Engineer: The target is bacterial gas vesicle protein K. Its site is a mostly helical, hydrophobic surface with some polar and charged residues.

Target sequence: MTARPVRRIETDPEQVERDLVKLVLTLVELIRQLMERQAIRRAEGGDLADEQIEQIGLALMRLEEAMQKLQDHFGLDQADLNLDLGPLGTLLPETG

Starting three-helix minibinder: DLEEIDELFDEAKERVRSNLGGGSASAILLLAILDLAQDVLRNHDEMSASDMIEPIERIAELIDEFFEEEKKKEEEEKESQ

Analyst: All structures and outcomes here are model predictions, untested by experiment. Each round makes swaps in the parent sequence, the best binder so far.

Engineer: True or false: arginine 15 to methionine, leucine 29 to tyrosine, alanine 37 to phenylalanine and methionine 47 to aspartate would boost affinity.

Analyst: False; predicted affinity goes down. In binder helix 2, Phe37 packs against target Leu27, Val28 and Ile31, where alanine hardly reaches, but Tyr29 loses target Leu70. The added bulk may unsettle the helix.

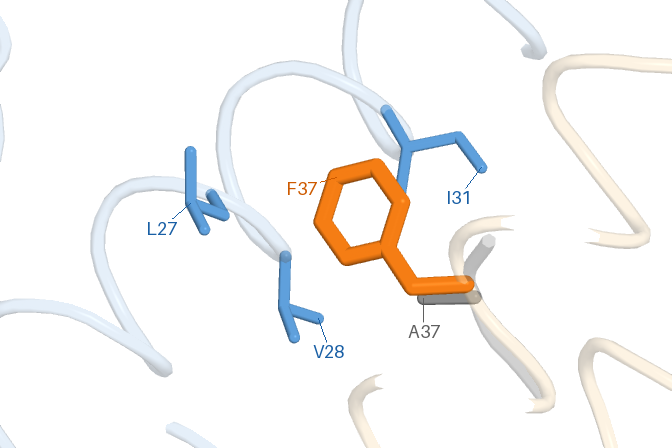
Alanine 37 to phenylalanine near target Leu27, Val28 and Ile31, with the old side chain gray, the new orange and the target blue. The close-ups each come from a single predicted structure, whose polar contacts are dashed; the discussion ignores those that don't recur across predictions.

Engineer: Will methionine 52 to tyrosine and alanine 60 to glycine let the binder engage more strongly?

Analyst: No, less strongly in the model. In binder helix 3, flexible Met52 contacts target Met35, Gln38, Ala39, Arg42 and Ile56; the rigid tyrosine keeps only Met35 and Gln38. Glycine gives up target Leu63 and may destabilize the helix.

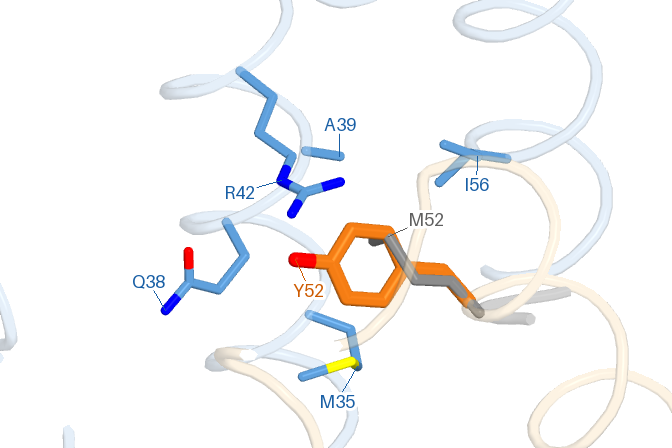
Methionine 52 to tyrosine near target Met35, Gln38 and Ile56.

Engineer: Would leucine 34 to phenylalanine and alanine 60 to serine strengthen the grip?

Analyst: No, the predicted grip weakens. On binder helix 2, Phe34 adds target Leu23 and Leu27 to Val24, but helix 1 loses contacts, suggesting crowding. Serine trades packing on target Leu63 for a hydrogen bond to its backbone.

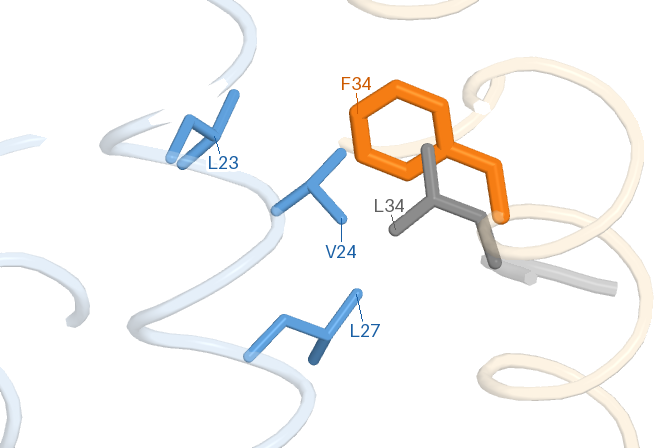
Leucine 34 to phenylalanine near target Leu23, Val24 and Leu27.

Engineer: Identify the impact of phenylalanine 9 to methionine, leucine 20 to alanine, leucine 30 to arginine and alanine 37 to valine.

Analyst: Computed binding strength decreases. Binder Arg30 abandons leucine's packing against target Leu20, Val21 and Val24, a nonpolar patch probably unsuited to charge. Binder Ala20 also loses contact, although Val37 gains some.

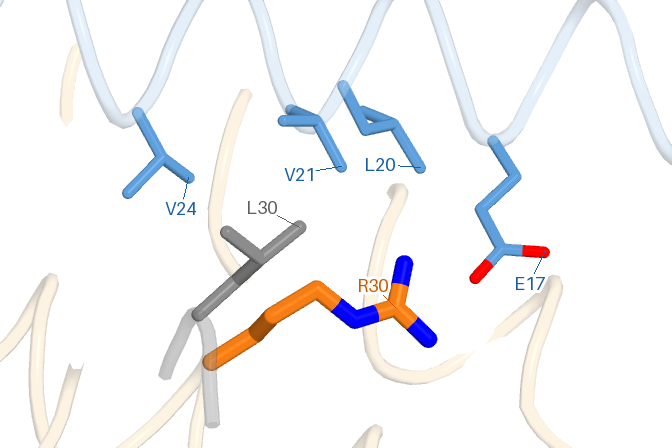
Leucine 30 to arginine near target Leu20, Val21 and Val24.

Engineer: Is alanine 37 to leucine with isoleucine 59 to threonine predicted to improve on the parent sequence?

Analyst: No, roughly equal. Binder Leu37 reaches target Val28 and Ile31, perhaps offset by binder Ile33 losing target Val24. Threonine keeps isoleucine's contact with target Leu63. Level results leave the parent sequence unchanged.

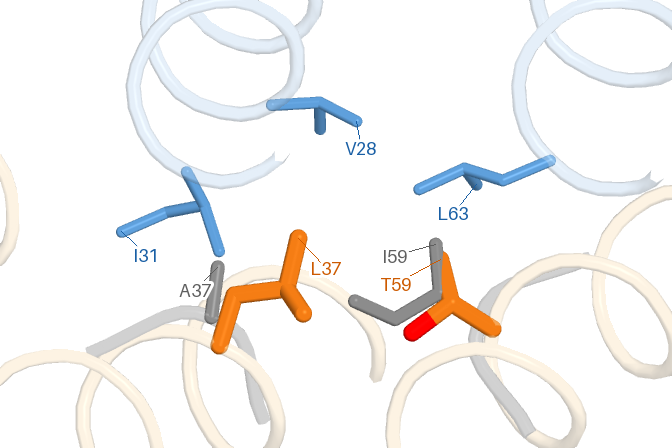
Alanine 37 to leucine and isoleucine 59 to threonine near target Val28, Ile31 and Leu63.

Engineer: True or false: valine 40 to glutamine and alanine 49 to proline would boost affinity.

Analyst: False; predicted affinity stays level. Glutamine preserves valine's packing against target Ile31 and Met35. Proline, at the start of binder helix 3 where its ring is usually tolerated, keeps target Gln52 and adds Leu48.

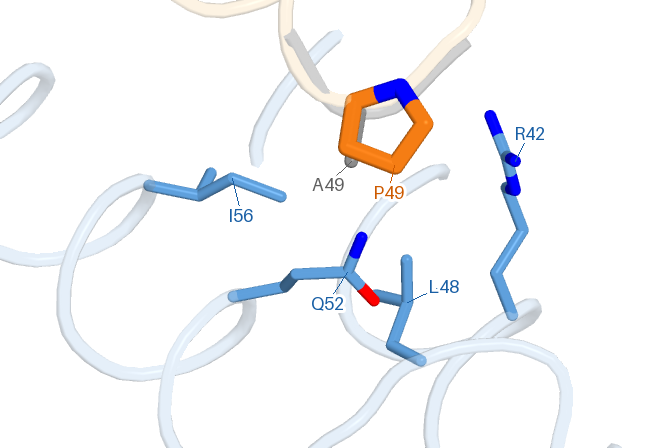
Alanine 49 to proline near target Leu48 and Gln52.

Engineer: Will leucine 8 to methionine, phenylalanine 9 to tryptophan, leucine 34 to valine and phenylalanine 67 to lysine make it engage more strongly?

Analyst: No, far less strongly in the model, and the binder shifts position. Its Met8 loses target Leu88, Val34 only grazes target Val24, and Lys67 loses target Leu70 and His73. Thinner hydrophobic packing on every helix is a plausible cause.

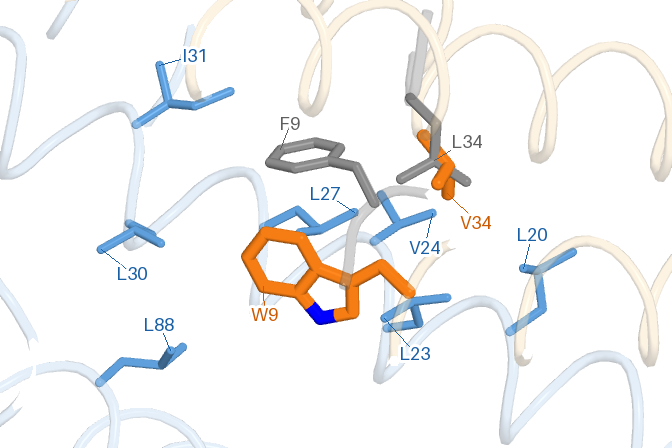
Phenylalanine 9 to tryptophan and leucine 34 to valine near target Leu23, Val24 and Leu27.

Engineer: Would phenylalanine 9 to methionine and isoleucine 53 to asparagine strengthen the grip?

Analyst: No, predicted binding stays roughly where it is. On binder helix 1, Met9 still covers target Leu27 and Ile31, so the ring seems dispensable. Asparagine keeps target Ile56 but drops Gln55.

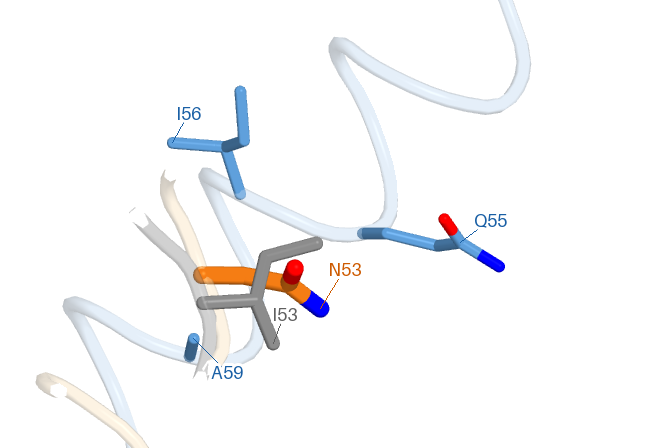
Isoleucine 53 to asparagine near target Gln55 and Ile56.

Engineer: Identify the impact of alanine 60 to isoleucine and aspartate 64 to valine.

Analyst: Modelled binding strength decreases. In binder helix 3, Ile60 adds target Arg62 to Leu63, but Val64 loses the salt bridge to target Lys69. Leaving a nonpolar side chain without a partner there may be costly.

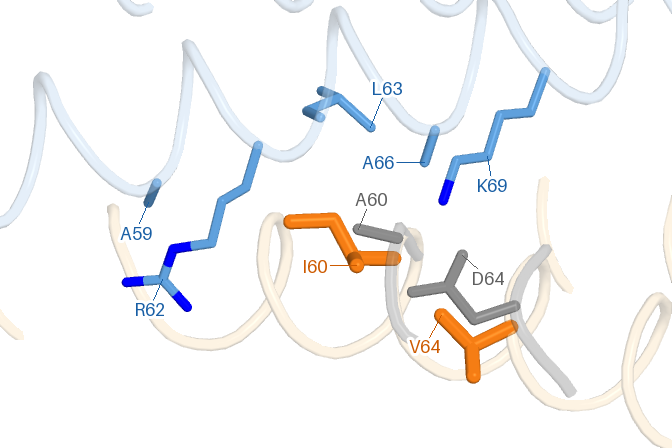
Alanine 60 to isoleucine and aspartate 64 to valine near target Arg62, Leu63 and Lys69.

Engineer: Is alanine 60 to isoleucine with isoleucine 63 to leucine predicted to be an improvement?

Analyst: Yes, an improvement, and both swaps enter the parent sequence. Binder Ile60 again adds target Arg62, now with binder Asp64 intact. Binder Leu63 keeps target Ala66 and Leu70, while nearby Phe66 gains target Val21. Leucine's different branching may seat helix 3 better, though neither swap is isolated.

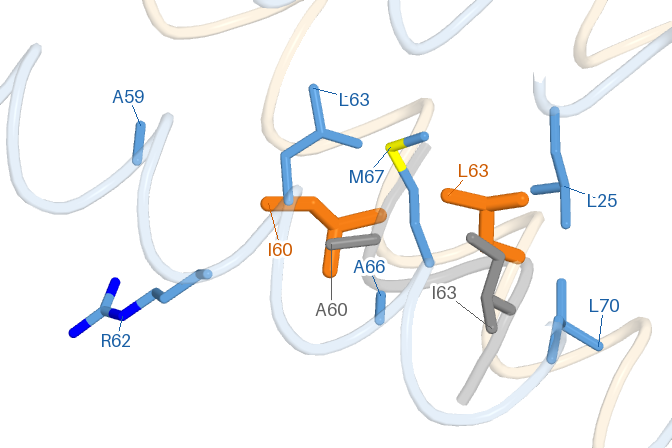
Isoleucine 63 to leucine and alanine 60 to isoleucine near target Arg62, Leu63, Ala66 and Leu70.

Engineer: True or false: leucine 2 to lysine, leucine 34 to arginine, methionine 47 to glutamate and glutamate 70 to lysine would boost affinity.

Analyst: False; predicted affinity drops sharply. Binder Lys70 replaces a like-charge pairing with a salt bridge to target Glu17. However, binder Arg34 loses target Val24, and Glu47 in the binder's loop loses the backbone hydrogen bond to target Arg42. Those losses probably outweigh the bridge.

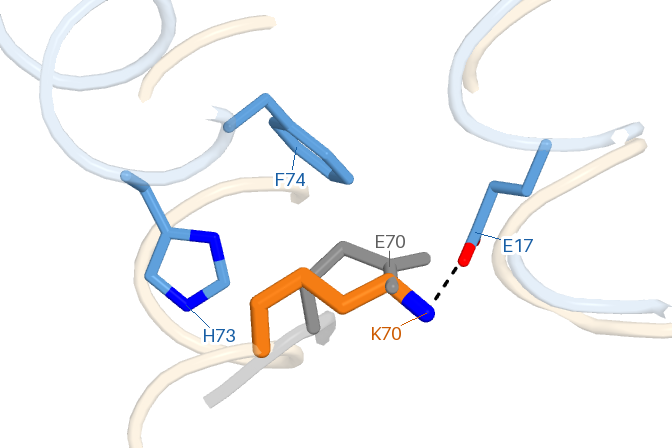
Glutamate 70 to lysine near target Glu17, His73 and Phe74.

Engineer: Will glutamate 11 to alanine, proline 55 to lysine, glutamate 70 to isoleucine and lysine 78 to arginine make it engage more strongly?

Analyst: Yes, more strongly in the model, so all four carry forward. Binder Ile70 packs against target Glu17 and Phe74, presumably relieving repulsion between the glutamates. The other positions make no lasting target contact, but replacing proline could steady helix 3, so the credit remains uncertain.

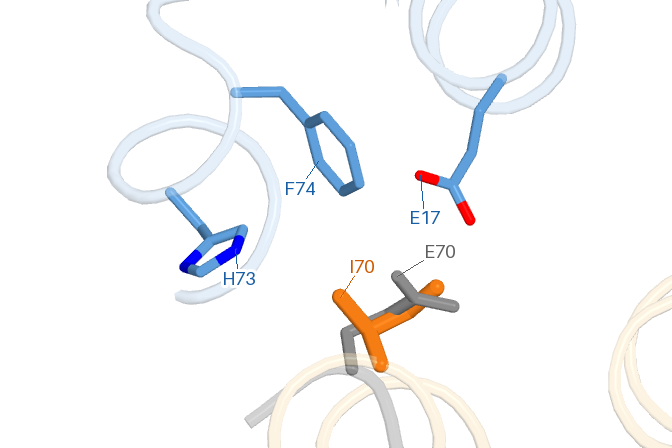
Glutamate 70 to isoleucine near target Glu17, His73 and Phe74.

Engineer: Would phenylalanine 9 to glutamine, leucine 41 to alanine, isoleucine 53 to valine and leucine 63 to valine strengthen the grip?

Analyst: No, the predicted grip weakens. Both valines retain their predecessors' partners, but binder Gln9 and Ala41 both stop packing against target Ile31. Uncovering that hydrophobic side chain may explain the decline.

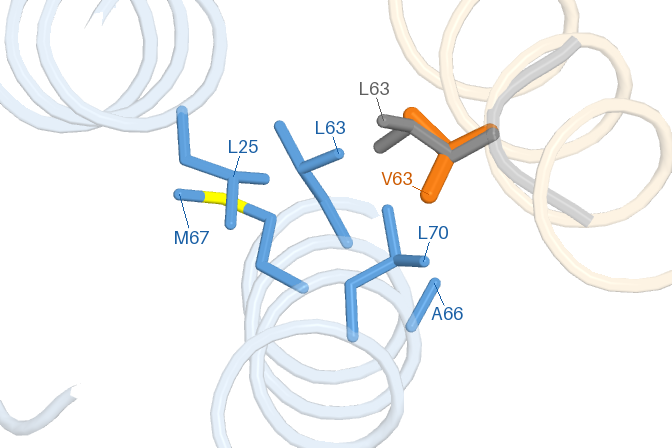
Leucine 63 to valine near target Ala66 and Leu70.

Engineer: Identify the impact of methionine 47 to glutamine, alanine 49 to valine, aspartate 64 to isoleucine and phenylalanine 67 to tyrosine.

Analyst: Computed binding strength decreases. Target Lys69 loses both the salt bridge from binder position 64 and packing from 67, while binder Val49 loses target Gln52. The loop's hydrogen bond survives, suggesting the trouble lies in helix 3.

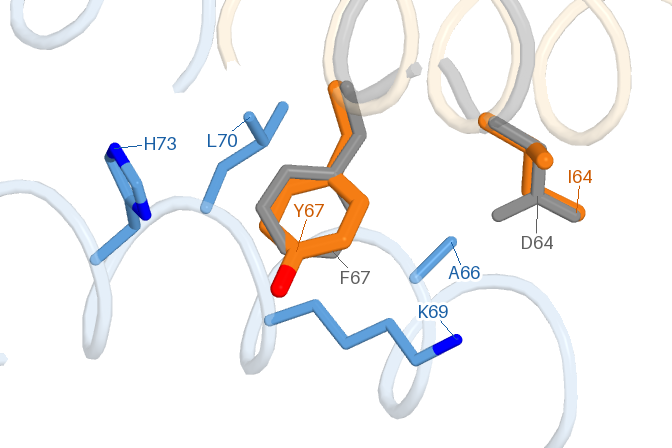
Phenylalanine 67 to tyrosine and aspartate 64 to isoleucine near target Lys69, Leu70 and His73.

Engineer: Are isoleucine 56 to alanine and isoleucine 60 to alanine together predicted to improve on the parent sequence?

Analyst: No, roughly equal. Binder Ala56 keeps target Met35 and Ala59 but loses Leu60 and Leu63; binder Ala60 loses target Arg62. New packing elsewhere, including binder Ile59 against target Leu63, may compensate.

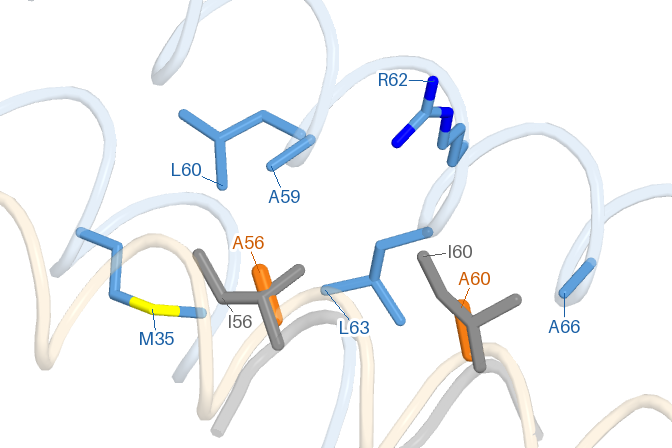
Isoleucine 56 to alanine and isoleucine 60 to alanine near target Met35, Arg62 and Leu63.

Engineer: True or false: isoleucine 5 to valine, isoleucine 60 to alanine, aspartate 64 to glutamate and isoleucine 70 to serine would boost affinity.

Analyst: False; expected affinity stays level. Binder Val5 and Ala60 keep the existing partners, and Glu64 bridges to target Arg62 instead of Lys69. Binder Ser70 retains only target Phe74, hinting that lacking negative charge matters more there than bulk.

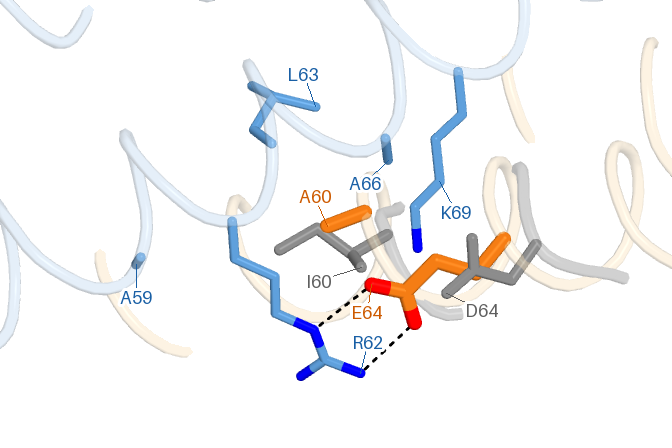
Isoleucine 60 to alanine and aspartate 64 to glutamate near target Arg62, Leu63 and Lys69.

Engineer: Will alanine 12 to threonine, arginine 15 to lysine, leucine 30 to methionine and phenylalanine 66 to tyrosine make it engage more strongly?

Analyst: No, about as strongly in the model. Binder Met30 extends from target Val24 to Leu20 and Val21, and binder Tyr66 adds a hydrogen bond to target Glu17. The contacts don't explain the lack of gain.

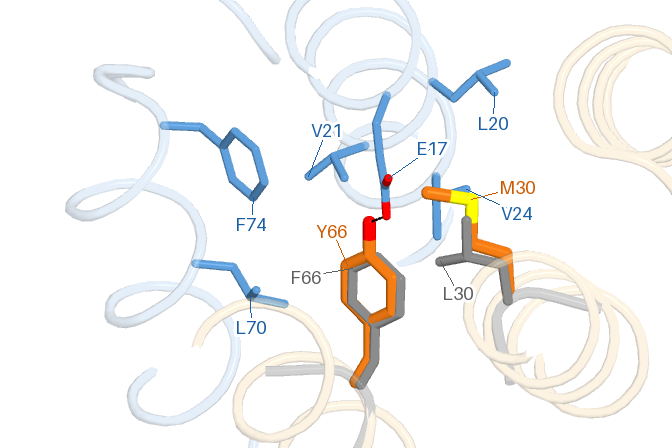
Phenylalanine 66 to tyrosine and leucine 30 to methionine near target Glu17, Val21 and Val24.

Engineer: Would glutamate 4 to aspartate, arginine 15 to glycine, leucine 41 to tyrosine and isoleucine 70 to leucine strengthen the grip?

Analyst: No, predicted binding hardly changes. Binder Tyr41 keeps target Ile31 and adds Leu34; binder Leu70 keeps target Phe74 and exchanges Glu17 for His73. Hydrophobic coverage seems preserved, and the helix 1 positions have little contact to lose.

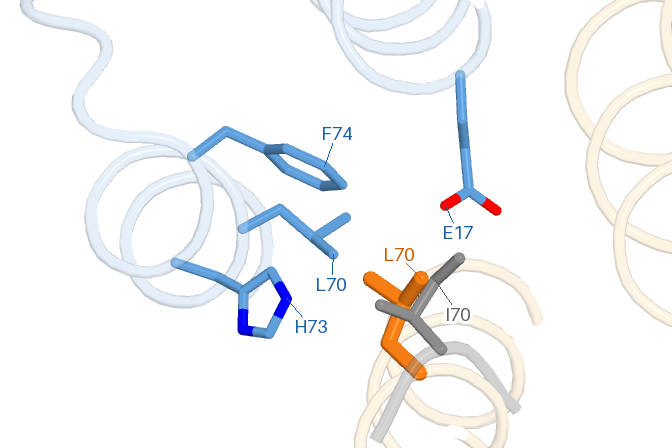
Isoleucine 70 to leucine near target Glu17, His73 and Phe74.

Engineer: Identify the impact of leucine 20 to methionine, aspartate 45 to histidine, glutamate 57 to arginine and aspartate 64 to asparagine.

Analyst: Modelled binding strength is essentially unaffected. Methionine maintains contact with target Leu20, while the other swaps remove a hydrogen bond to target Gln38 and salt bridges to target Arg62 and Lys69. Those links appear dispensable, so binder position 64 may need polarity more than charge.

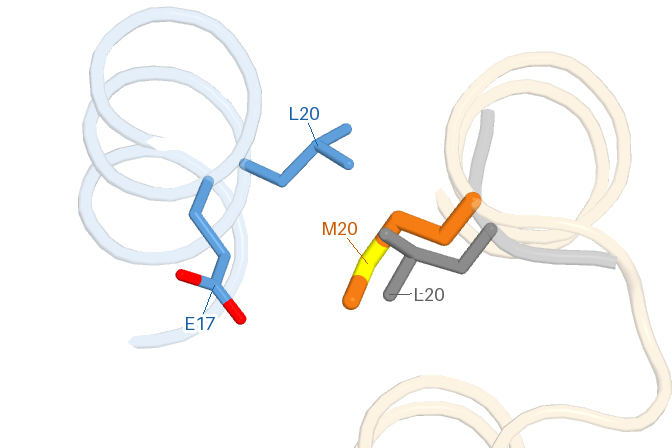
Leucine 20 to methionine near target Glu17 and Leu20.

Engineer: Which design comes out best overall?

Analyst: The predictions favor the one carrying alanine 60 to isoleucine, isoleucine 63 to leucine, glutamate 11 to alanine, proline 55 to lysine, glutamate 70 to isoleucine and lysine 78 to arginine.

Its sequence: DLEEIDELFDAAKERVRSNLGGGSASAILLLAILDLAQDVLRNHDEMSASDMIEKIERIIELLDEFFEEIKKKEEEERESQ

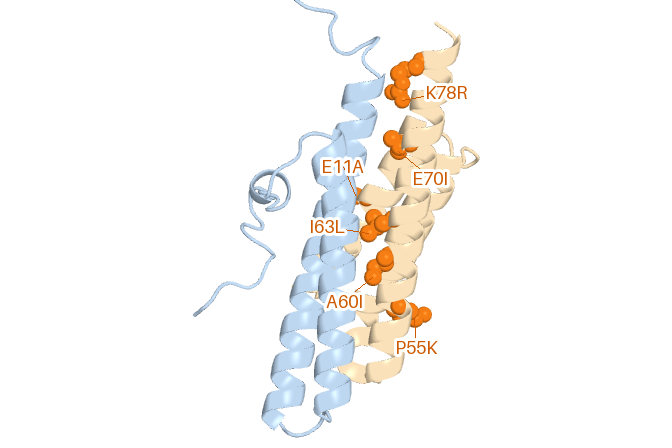
The whole final complex, target pale blue and binder pale orange, with side chains that differ from the start as orange spheres.

Engineer: What does this target want from a binder?

Analyst: The predictions favor broad hydrophobic coverage, though grouped swaps make each position's preference an inference. On binder helices 1 and 2, that means phenylalanine or methionine at 9 and leucine or tyrosine at 41 over target Ile31, with leucine at 34 and leucine or methionine at 30 over target Val24.

Along binder helix 3, they favor Met52 against target Met35 and Ile56, and binder Leu63, Phe67 and an aromatic 66 around target Leu70. Binder positions 56 and 60 accept isoleucine or alanine, 64 does best polar, and 70 does best uncharged beside target Glu17 and Phe74.

They argue against arginine at binder positions 30 or 34, resizing 34, uncovering target Ile31, and giving the binder tyrosine at 52, lysine at 67 or a branched hydrophobic residue at 64. A new contact is no assurance of better predicted binding, especially when existing packing is lost.